Redesigning a three-helix minibinder against a YqcI/YcgG family protein

Our target was a YqcI/YcgG family protein from Streptomycetaceae, possibly only one domain of it. Both the structures and the binding outcomes here were computed, by modelling each interface and scoring it; nothing was measured.

Target sequence: MADPHLTAPSDAVRAMEPIVNGTLCPFATKARLRGAPCFDPLRTLRENLEDSVEPLLAFSRDAEREGLDGFLYRFPAAAVGTGVEELGELVRLLVDVLAEADPVCPAGRDRAEILGGKWRFRFAGIDYFLAVFSPVYGADHSRSTFGITDSVFLMMQPNSSFHARLGAQGRKTRAKIRAKFTDAHGGYPSYETEAFKFVLPLRHEDPPVEWYDAEISRLKVAG

Starting design: SIKDEMTEEQFGALVWFVQFEMGNIELAKRLQKAWEEGSEEGADFILSTLFRALRVAGLDDEDDQ

In silico complex, binder last:
Amino acid sequence: MADPHLTAPSDAVRAMEPIVNGTLCPFATKARLRGAPCFDPLRTLRENLEDSVEPLLAFSRDAEREGLDGFLYRFPAAAVGTGVEELGELVRLLVDVLAEADPVCPAGRDRAEILGGKWRFRFAGIDYFLAVFSPVYGADHSRSTFGITDSVFLMMQPNSSFHARLGAQGRKTRAKIRAKFTDAHGGYPSYETEAFKFVLPLRHEDPPVEWYDAEISRLKVAG
Amino acid sequence: SIKDEMTEEQFGALVWFVQFEMGNIELAKRLQKAWEEGSEEGADFILSTLFRALRVAGLDDEDDQ
Repeated sequence: MADPHLTAPSDAVRAMEPIVNGTLCPFATKARLRGAPCFDPLRTLRENLEDSVEPLLAFSRDAEREGLDGFLYRFPAAAVGTGVEELGELVRLLVDVLAEADPVCPAGRDRAEILGGKWRFRFAGIDYFLAVFSPVYGADHSRSTFGITDSVFLMMQPNSSFHARLGAQGRKTRAKIRAKFTDAHGGYPSYETEAFKFVLPLRHEDPPVEWYDAEISRLKVAG
Repeated sequence: SIKDEMTEEQFGALVWFVQFEMGNIELAKRLQKAWEEGSEEGADFILSTLFRALRVAGLDDEDDQ
């Protein structure tokens, strides 16, 4: 398959370079990222998120075929705030906006399924993991922005990215892993649910951020 | 050797998942140390961590879905 024509990286993708360079994995620079439209300060946060729907649909159609790893938003810190509660509000709004606009399955967050560990965020028929990076996190935190102070980033990673990179294990290797661990271990850990990881607490010992538990308020238009 | 079980690209994706998606930078550091040292105990740790990651991502039941 021929490589697509090179274009200048989006503003969000270019701005994320300190985060990519700060990661522990030397292969992280190979991630294939696409950016959401540049944030328009003349539009509300909700309107900016609505403007991302069509580009995200296009990304969703191409994700598995082109081996895409993430769809990346860059938000001005002044527009969305950097603190953990504000990040929770951002994720909640994004999930609700995308669920409302999804032409495939207009479903949203479900508290019972999230707490039960089976909920995945689905958009355009694809399961997505969301990761929020913020200046509020220190340099030793997994969601650090590594010196960026003016932006909050949100990455949507399609499940096909993880499958392409990790799920390509041979059948023999997977059987070996299962055999080795079924003899000694039970139960699926309840706190390994993806939804609990979208917004991380400041400290490892802090309780999970419950971004999914809040009444939707039309008064929170600026987060 | 763990390098006979996983490519460098696969290992990198595991570290990425652990660091960013599981939010566990200390576990990511332990993975890198185990990869570099190459011991049999380190290999078991990496593979058990991969099994956990596949379960978290919903990829551990590829035959049942």

The binder was a 65-residue bundle of three helices. In the model, helix 1 ran past the target's Phe27, Phe129, Phe133 and Phe162, with Gln19 bonded to Thr23. Helix 2 sat over Leu24 and Ser142. Helix 3 laid Leu47, Leu50 and Phe51 against Ile177 and its neighbours, while the binder's acids paired with target bases: Glu5 with Lys176, Asp44 with Lys180, Glu62 with Arg174. This was our first template. Each mutant was compared with the template of the moment, and replaced it only if predicted to bind better.

1. The first mutant combined asparagine 24 to glutamine with aspartate 61 to glutamate. Carrying both, the binder was predicted to be impaired in binding relative to the template, which stayed. Both residues sat in loops at the rim, Asn24 just touching the target's Ser142 and Asp61 just touching Arg178. Each mutation kept the chemistry and lengthened the side chain, but the model could not place the new complex reliably, so the contacts offered no explanation.

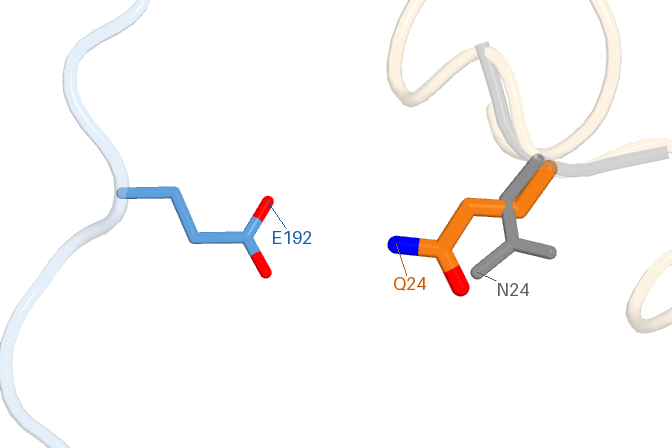
Asparagine 24 to glutamine, with the target's Glu192; the old side chain is gray, the new one orange and the target blue. Dashes in these pictures mark polar contacts in a single prediction; the text counts only contacts that most of the models share.

2. Next came leucine 14 to glutamine with serine 48 to proline. In this double variant, the interaction with the target was predicted to be weakened, and the template was kept. Leu14, on helix 1, had made slight contact with Leu166; Ser48, on helix 3, had rested on Phe181. Again there was no dependable pose to read. Proline tends to disrupt a helix, and glutamine is polar where leucine was greasy, so either could have hurt.

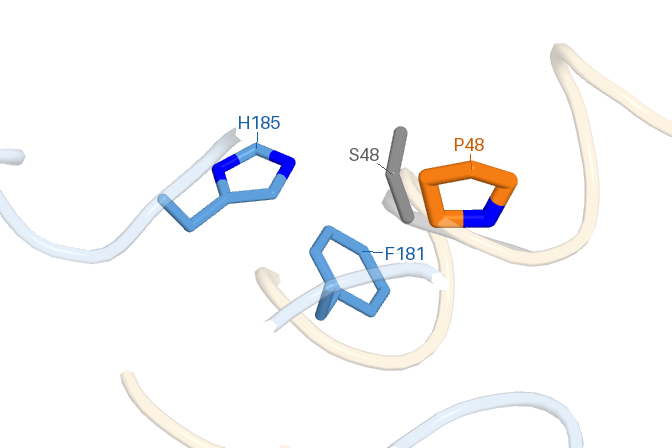
Serine 48 to proline, with the target's Phe181 and His185.

3. Then a single mutation on helix 2, glutamine 32 to valine. Next to the template, this variant was predicted to bind the target about equally well, so the template did not change. Gln32 had used its side chain to hydrogen-bond the backbone of the target's Leu24. Valine could not do that, but it packed against Leu24 instead. Perhaps greasy contact made up for the lost bond.

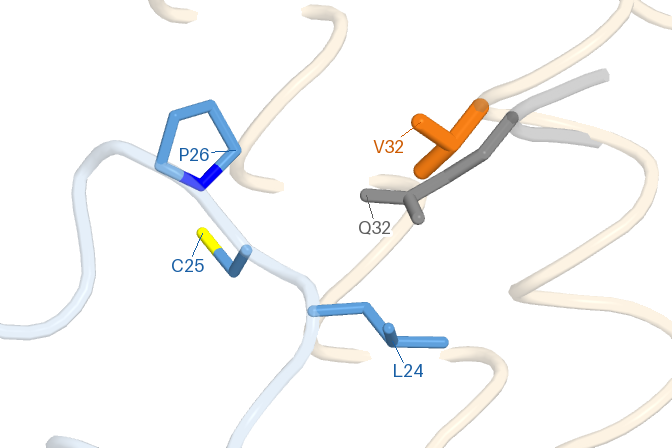
Glutamine 32 to valine, with the target's Leu24, Cys25 and Pro26.

4. Here we had glutamate 21 to asparagine with arginine 55 to glutamate. Carrying them, the binder was predicted to be essentially unchanged in binding relative to the template, which remained. On helix 1, Glu21 had packed on Phe129 and hydrogen-bonded Gln157, but its negative charge lay close to the target's Glu194. Asparagine kept only the Phe129 contact. On helix 3, residue 55 gave up its packing on Tyr188. Removing the repulsion at Glu194 may have paid for those losses.

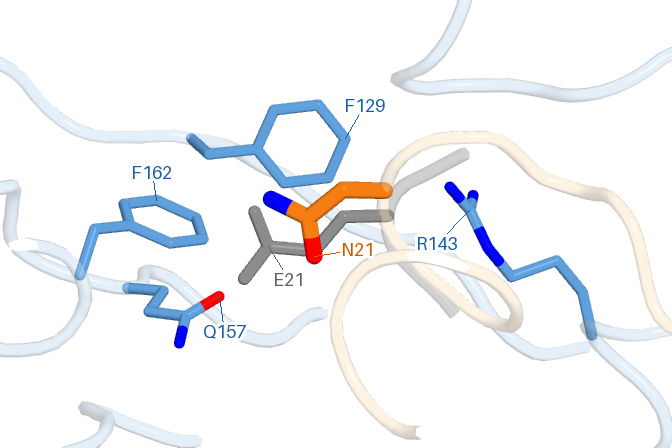
Glutamate 21 to asparagine, with the target's Phe129, Arg143, Gln157 and Phe162.

5. Position 21 came up again: glutamate 21 to arginine, with leucine 54 to phenylalanine on helix 3. In this variant, the interaction with the target was predicted to be strengthened, and it became the new template. Arg21 formed a salt bridge with Glu194, hydrogen-bonded Asn159, and packed on Phe129 and Phe162, despite lying near the like-charged Arg120. Phe54 packed on Arg174 and Ile177, where leucine had made only light contact. Turning repulsion into attraction at Glu194 is a plausible reason, but the two mutations were never separated.

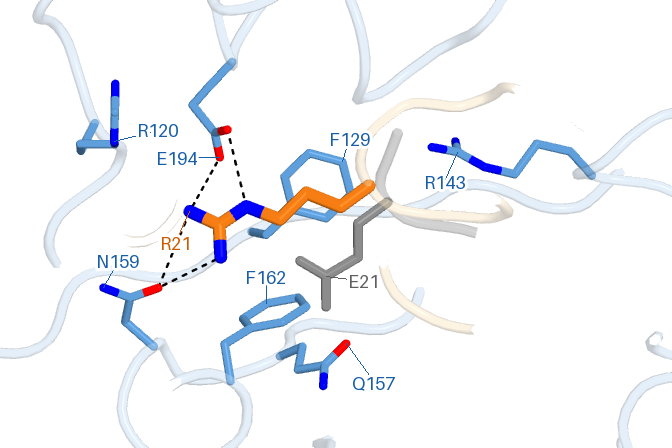
Glutamate 21 to arginine, with the target's Arg120, Phe129, Arg143, Gln157, Asn159, Phe162 and Glu194.

6. Methionine 6 to isoleucine was a quiet one, in the loop before helix 1. Next to the template, this mutant was predicted to bind about equally well, and the template stood. Both side chains only grazed the target's Gln169. One greasy residue replaced another at the margin, so little was likely to change.

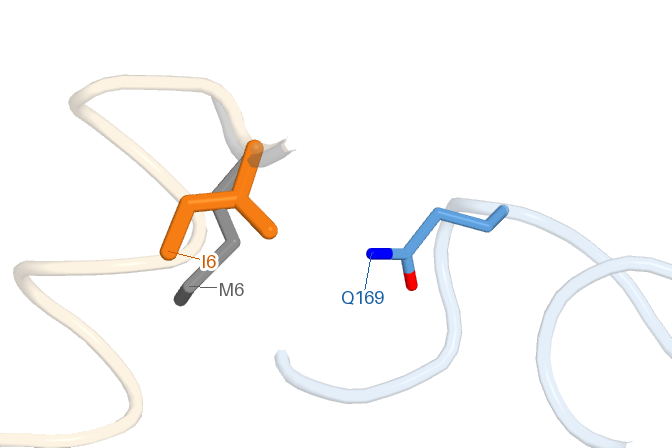
Methionine 6 to isoleucine, with the target's Gln169.

7. Glutamate 9 to aspartate shortened an acid near the start of helix 1. Carrying it, the binder was predicted to be about unchanged in binding relative to the template, which we kept. Glu9 had no lasting contact with the target; Asp9 packed on Phe27 and formed a salt bridge with Lys30. On paper that is a gain, and the contacts do not tell us why it earned nothing.

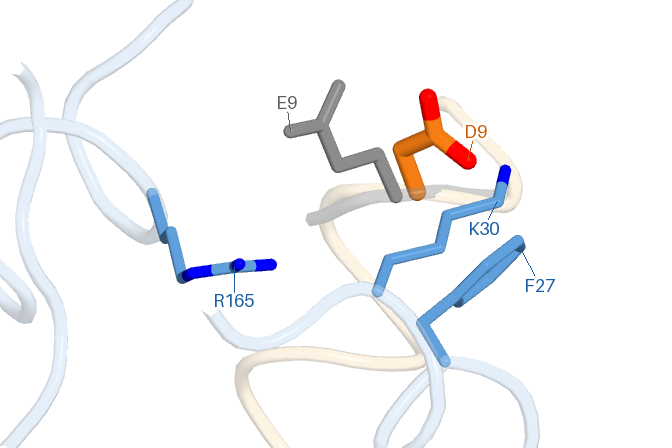
Glutamate 9 to aspartate, with the target's Phe27, Lys30 and Arg165.

8. Tryptophan 16 to phenylalanine trimmed the largest side chain on helix 1. In this variant, the interaction with the target was predicted to be largely preserved, and the template stayed. Trp16 had packed on Cys25, Ala28, Met155 and Gln157, and hydrogen-bonded Gln157. Phe16 kept only Cys25. We might have expected a cost from that, and the contacts do not account for its absence.

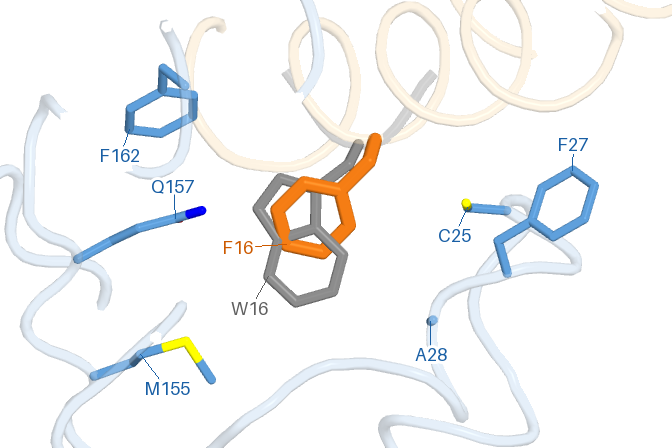
Tryptophan 16 to phenylalanine, with the target's Cys25, Phe27, Ala28, Met155, Gln157 and Phe162.

9. On helix 3 we looked at phenylalanine 51 to leucine. Next to the template, the mutant was predicted to bind about equally well, so nothing was carried forward. Phe51 had packed on Arg178, Phe181 and Tyr188. Leucine held on to the first two and reached Ile177, losing Tyr188. Either greasy side chain seems to suit this patch.

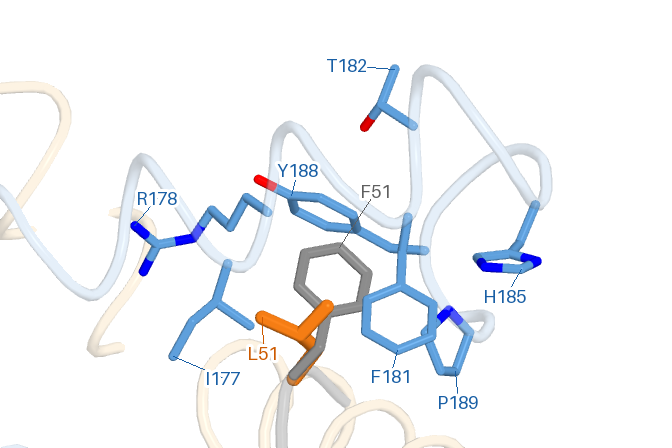
Phenylalanine 51 to leucine, with the target's Ile177, Arg178, Phe181, Thr182, His185, Tyr188 and Pro189.

10. The next pair was methionine 6 to lysine and alanine 13 to isoleucine. Carrying both, the binder was predicted to be impaired in binding relative to the template, which survived. Lys6 lost even the faint touch on Gln169. Ile13, on helix 1, kept alanine's contact with Arg165 and added Leu166. Elsewhere, Gln10 dropped its hydrogen bond to Gln169. The bulkier residue 13 may have disturbed the fit, but with two mutations we cannot assign the blame.

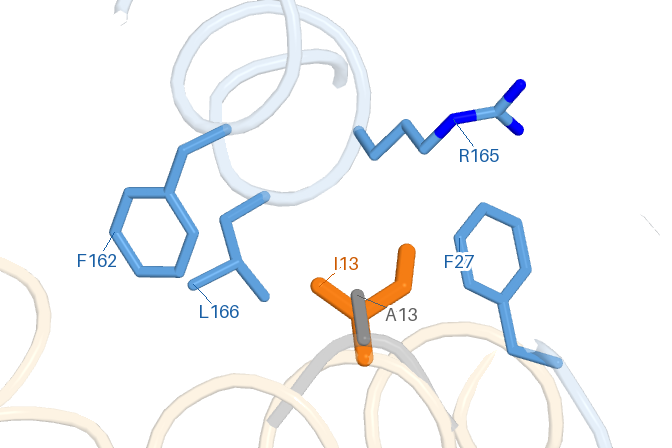
Alanine 13 to isoleucine, with the target's Phe27, Phe162, Arg165 and Leu166.

11. Leucine at 51 returned, now with isoleucine 25 to methionine on helix 2. In this variant, the interaction with the target was predicted to be about preserved, and the template held. Met25 packed on Leu24 and Ser142 exactly as isoleucine had. Leu51 touched Ile177, Arg178, Phe181 and Tyr188. Both swaps were greasy for greasy, which fits the small effect.

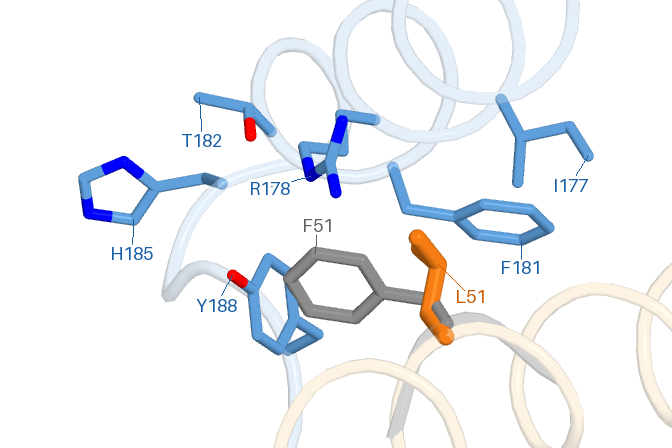
Phenylalanine 51 to leucine, with the target's Ile177, Arg178, Phe181, Thr182, His185 and Tyr188.

12. Valine 56 to proline put a proline into helix 3. Next to the template, the mutant was predicted to bind the target about equally well; the template was unchanged. Val56 had made a backbone hydrogen bond to Arg120. Pro56 lost it, merely brushing Arg120, Asn159 and Glu194, and Arg21 lost its bond to Asn159. New packing by Ala13, Phe51 and Phe54 may have compensated.

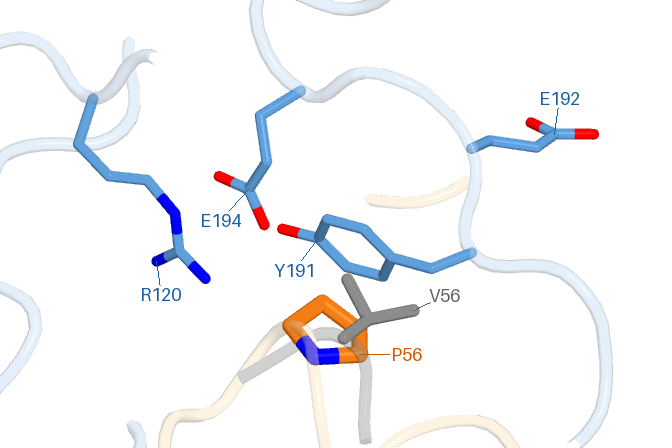
Valine 56 to proline, with the target's Arg120, Tyr191, Glu192 and Glu194.

13. Two helix 1 mutations followed: glutamine 10 to phenylalanine and arginine 21 to asparagine. Carrying them, the binder was predicted to be severely impaired in binding relative to the template, which we retained. Phe10 packed on Arg165, Leu166 and Gln169 but lost glutamine's hydrogen bonds to Gln169 and to the backbone of Leu166. Asn21 lost the salt bridge with Glu194 and the contact with Phe162. Losing that charge pair probably contributed, though residue 10 changed too.

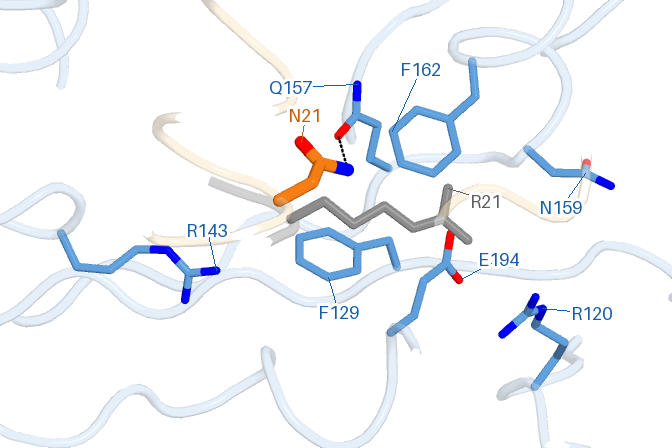
Arginine 21 to asparagine, with the target's Arg120, Phe129, Arg143, Gln157, Asn159, Phe162 and Glu194.

14. At the end of helix 3 and in the loop beyond, we had alanine 57 to isoleucine and leucine 59 to valine. In this variant, the interaction with the target was predicted to be strengthened, giving us a new template. Ile57 kept alanine's backbone hydrogen bonds to Asn159 and His163, and its larger side chain packed on Phe162, His163 and Leu166. Val59 stayed on His163 and Arg174 but let go of Leu166. The added greasy contact at 57 is the likelier reason, though the pair was not split.

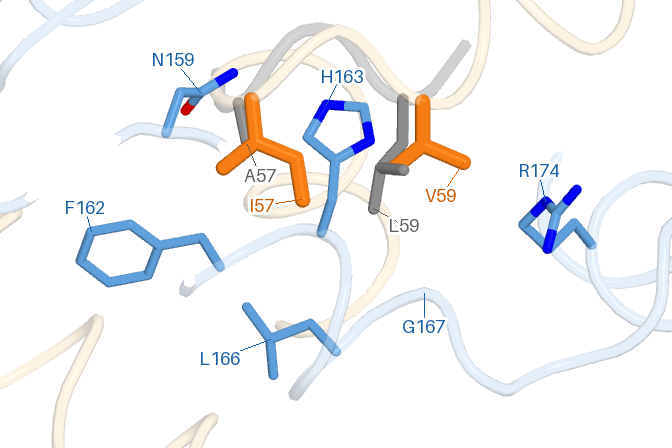
Alanine 57 to isoleucine and leucine 59 to valine, with the target's Asn159, Phe162, His163, Leu166, Gly167 and Arg174.

15. Two histidines went into helix 3: alanine 53 to histidine and phenylalanine 54 to histidine. Next to the template, this mutant was predicted to bind the target far worse, and the template stayed. Ala53 had only skimmed Leu166, while Phe54 had packed on Gln169 and Arg174. Neither histidine kept a stable contact. Losing the phenylalanine's packing may explain much of it, but the mutations came together.

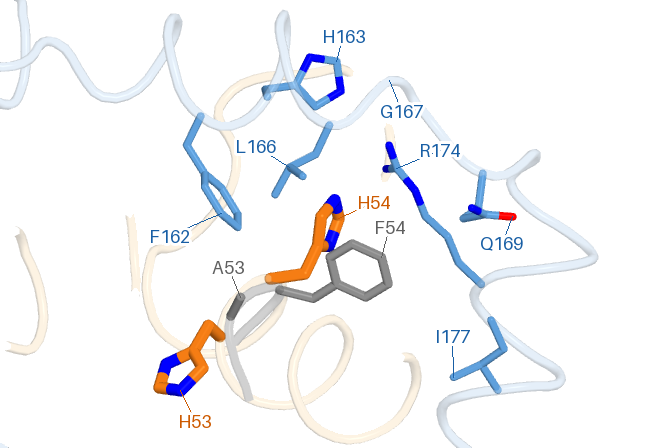
Alanine 53 and phenylalanine 54, both to histidine, with the target's Phe162, His163, Leu166, Gly167, Gln169, Arg174 and Ile177.

16. One more histidine, this time on helix 1: phenylalanine 20 to histidine, alone. Carrying it, the binder was predicted to be greatly improved in binding relative to the template, and it took over. Phe20 had packed on Thr23, Phe133 and Ser142, with a backbone hydrogen bond to Arg143. His20 lost Thr23, kept the rest, and added a side-chain hydrogen bond to Arg143. A ring that is both aromatic and polar seems to suit this mixed spot.

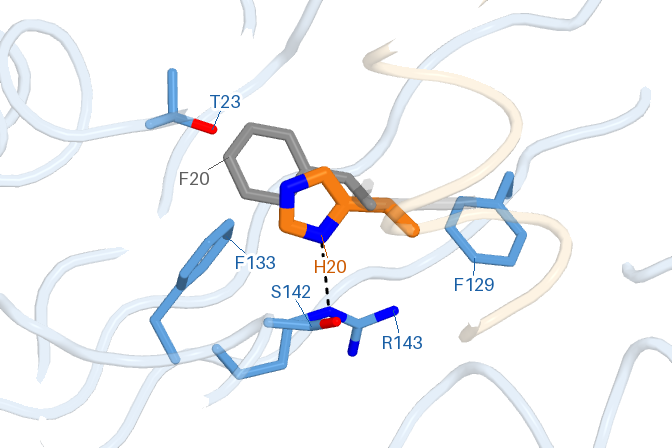
Phenylalanine 20 to histidine, with the target's Thr23, Phe129, Phe133, Ser142 and Arg143.

17. Back on helix 3, leucine 50 to tryptophan came with phenylalanine 54 to aspartate. In this variant, the interaction with the target was predicted to be weakened, and the template was kept. Trp50 hydrogen-bonded the backbone of Leu166 and packed on Gln169, but gave up leucine's packing on Leu166 and Ile177. Asp54 gained a salt bridge with Arg174 and lost phenylalanine's contacts with Leu166, Gly167 and Ala168. The new polar bonds apparently did not repay the lost greasy packing.

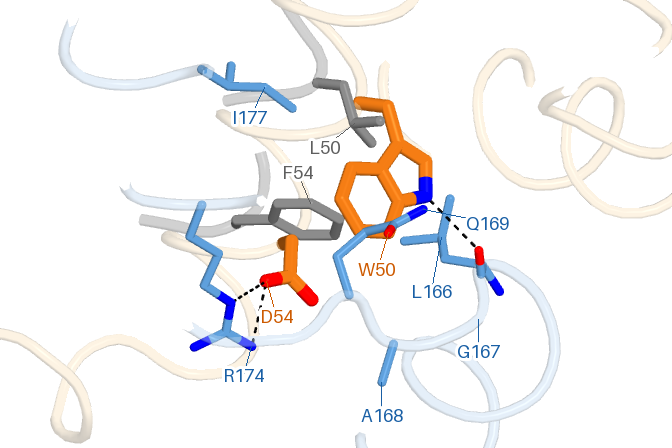
Leucine 50 to tryptophan and phenylalanine 54 to aspartate, with the target's Leu166, Gly167, Ala168, Gln169, Arg174 and Ile177.

18. Finally, alanine 13 to lysine with aspartate 44 to serine. Next to the template, this mutant was predicted to bind the target worse, so the template stood. Lys13 hydrogen-bonded Ser161 and packed on Phe162, Arg165 and Leu166. Ser44, on helix 3, lost aspartate's salt bridge with Lys180 and barely met the target. That lost charge pair is a reasonable suspect, as is a lysine placed beside Arg165.

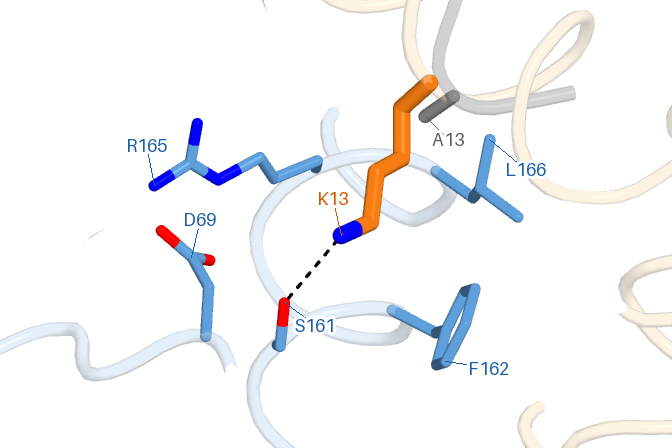
Alanine 13 to lysine, with the target's Asp69, Ser161, Phe162, Arg165 and Leu166.

The best design was therefore the template from mutant 16, the starting sequence with phenylalanine 20 to histidine, glutamate 21 to arginine, leucine 54 to phenylalanine, alanine 57 to isoleucine and leucine 59 to valine. It was predicted to bind far better than the start.

Final design: SIKDEMTEEQFGALVWFVQHRMGNIELAKRLQKAWEEGSEEGADFILSTLFRAFRVIGVDDEDDQ

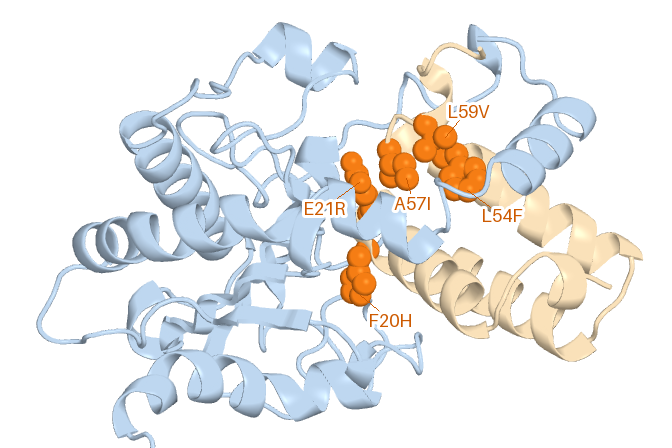
The whole final complex, target pale blue and binder pale orange, with the side chains that differ from the start as orange spheres.

So what did this target want, as far as the predictions go? At position 20 they favored histidine, aromatic against Phe133 and polar towards Arg143; this was the clearest lesson, since the mutation was tested alone. At 21 they favored a positive charge facing Glu194, although every test there had a partner. Along helix 3, they favored greasy side chains at 50, 54 and 57, against Leu166, Phe162 and Ile177. Polar replacements at 54 did poorly both times, again in company. Position 51 accepted phenylalanine or leucine, and 25 and 32 also took greasy swaps without much change. Acids suited the target's basic stretch, with Glu5 near Lys176, Asp44 near Lys180, and Asp60 and Asp64 near Arg178. What to avoid, more tentatively: enlarging alanine 13, which did poorly in both pairs that included it, and trading greasy packing on helix 3 for a lone polar bond. And a new contact was no guarantee: Asp9 gained a salt bridge, and the prediction hardly moved.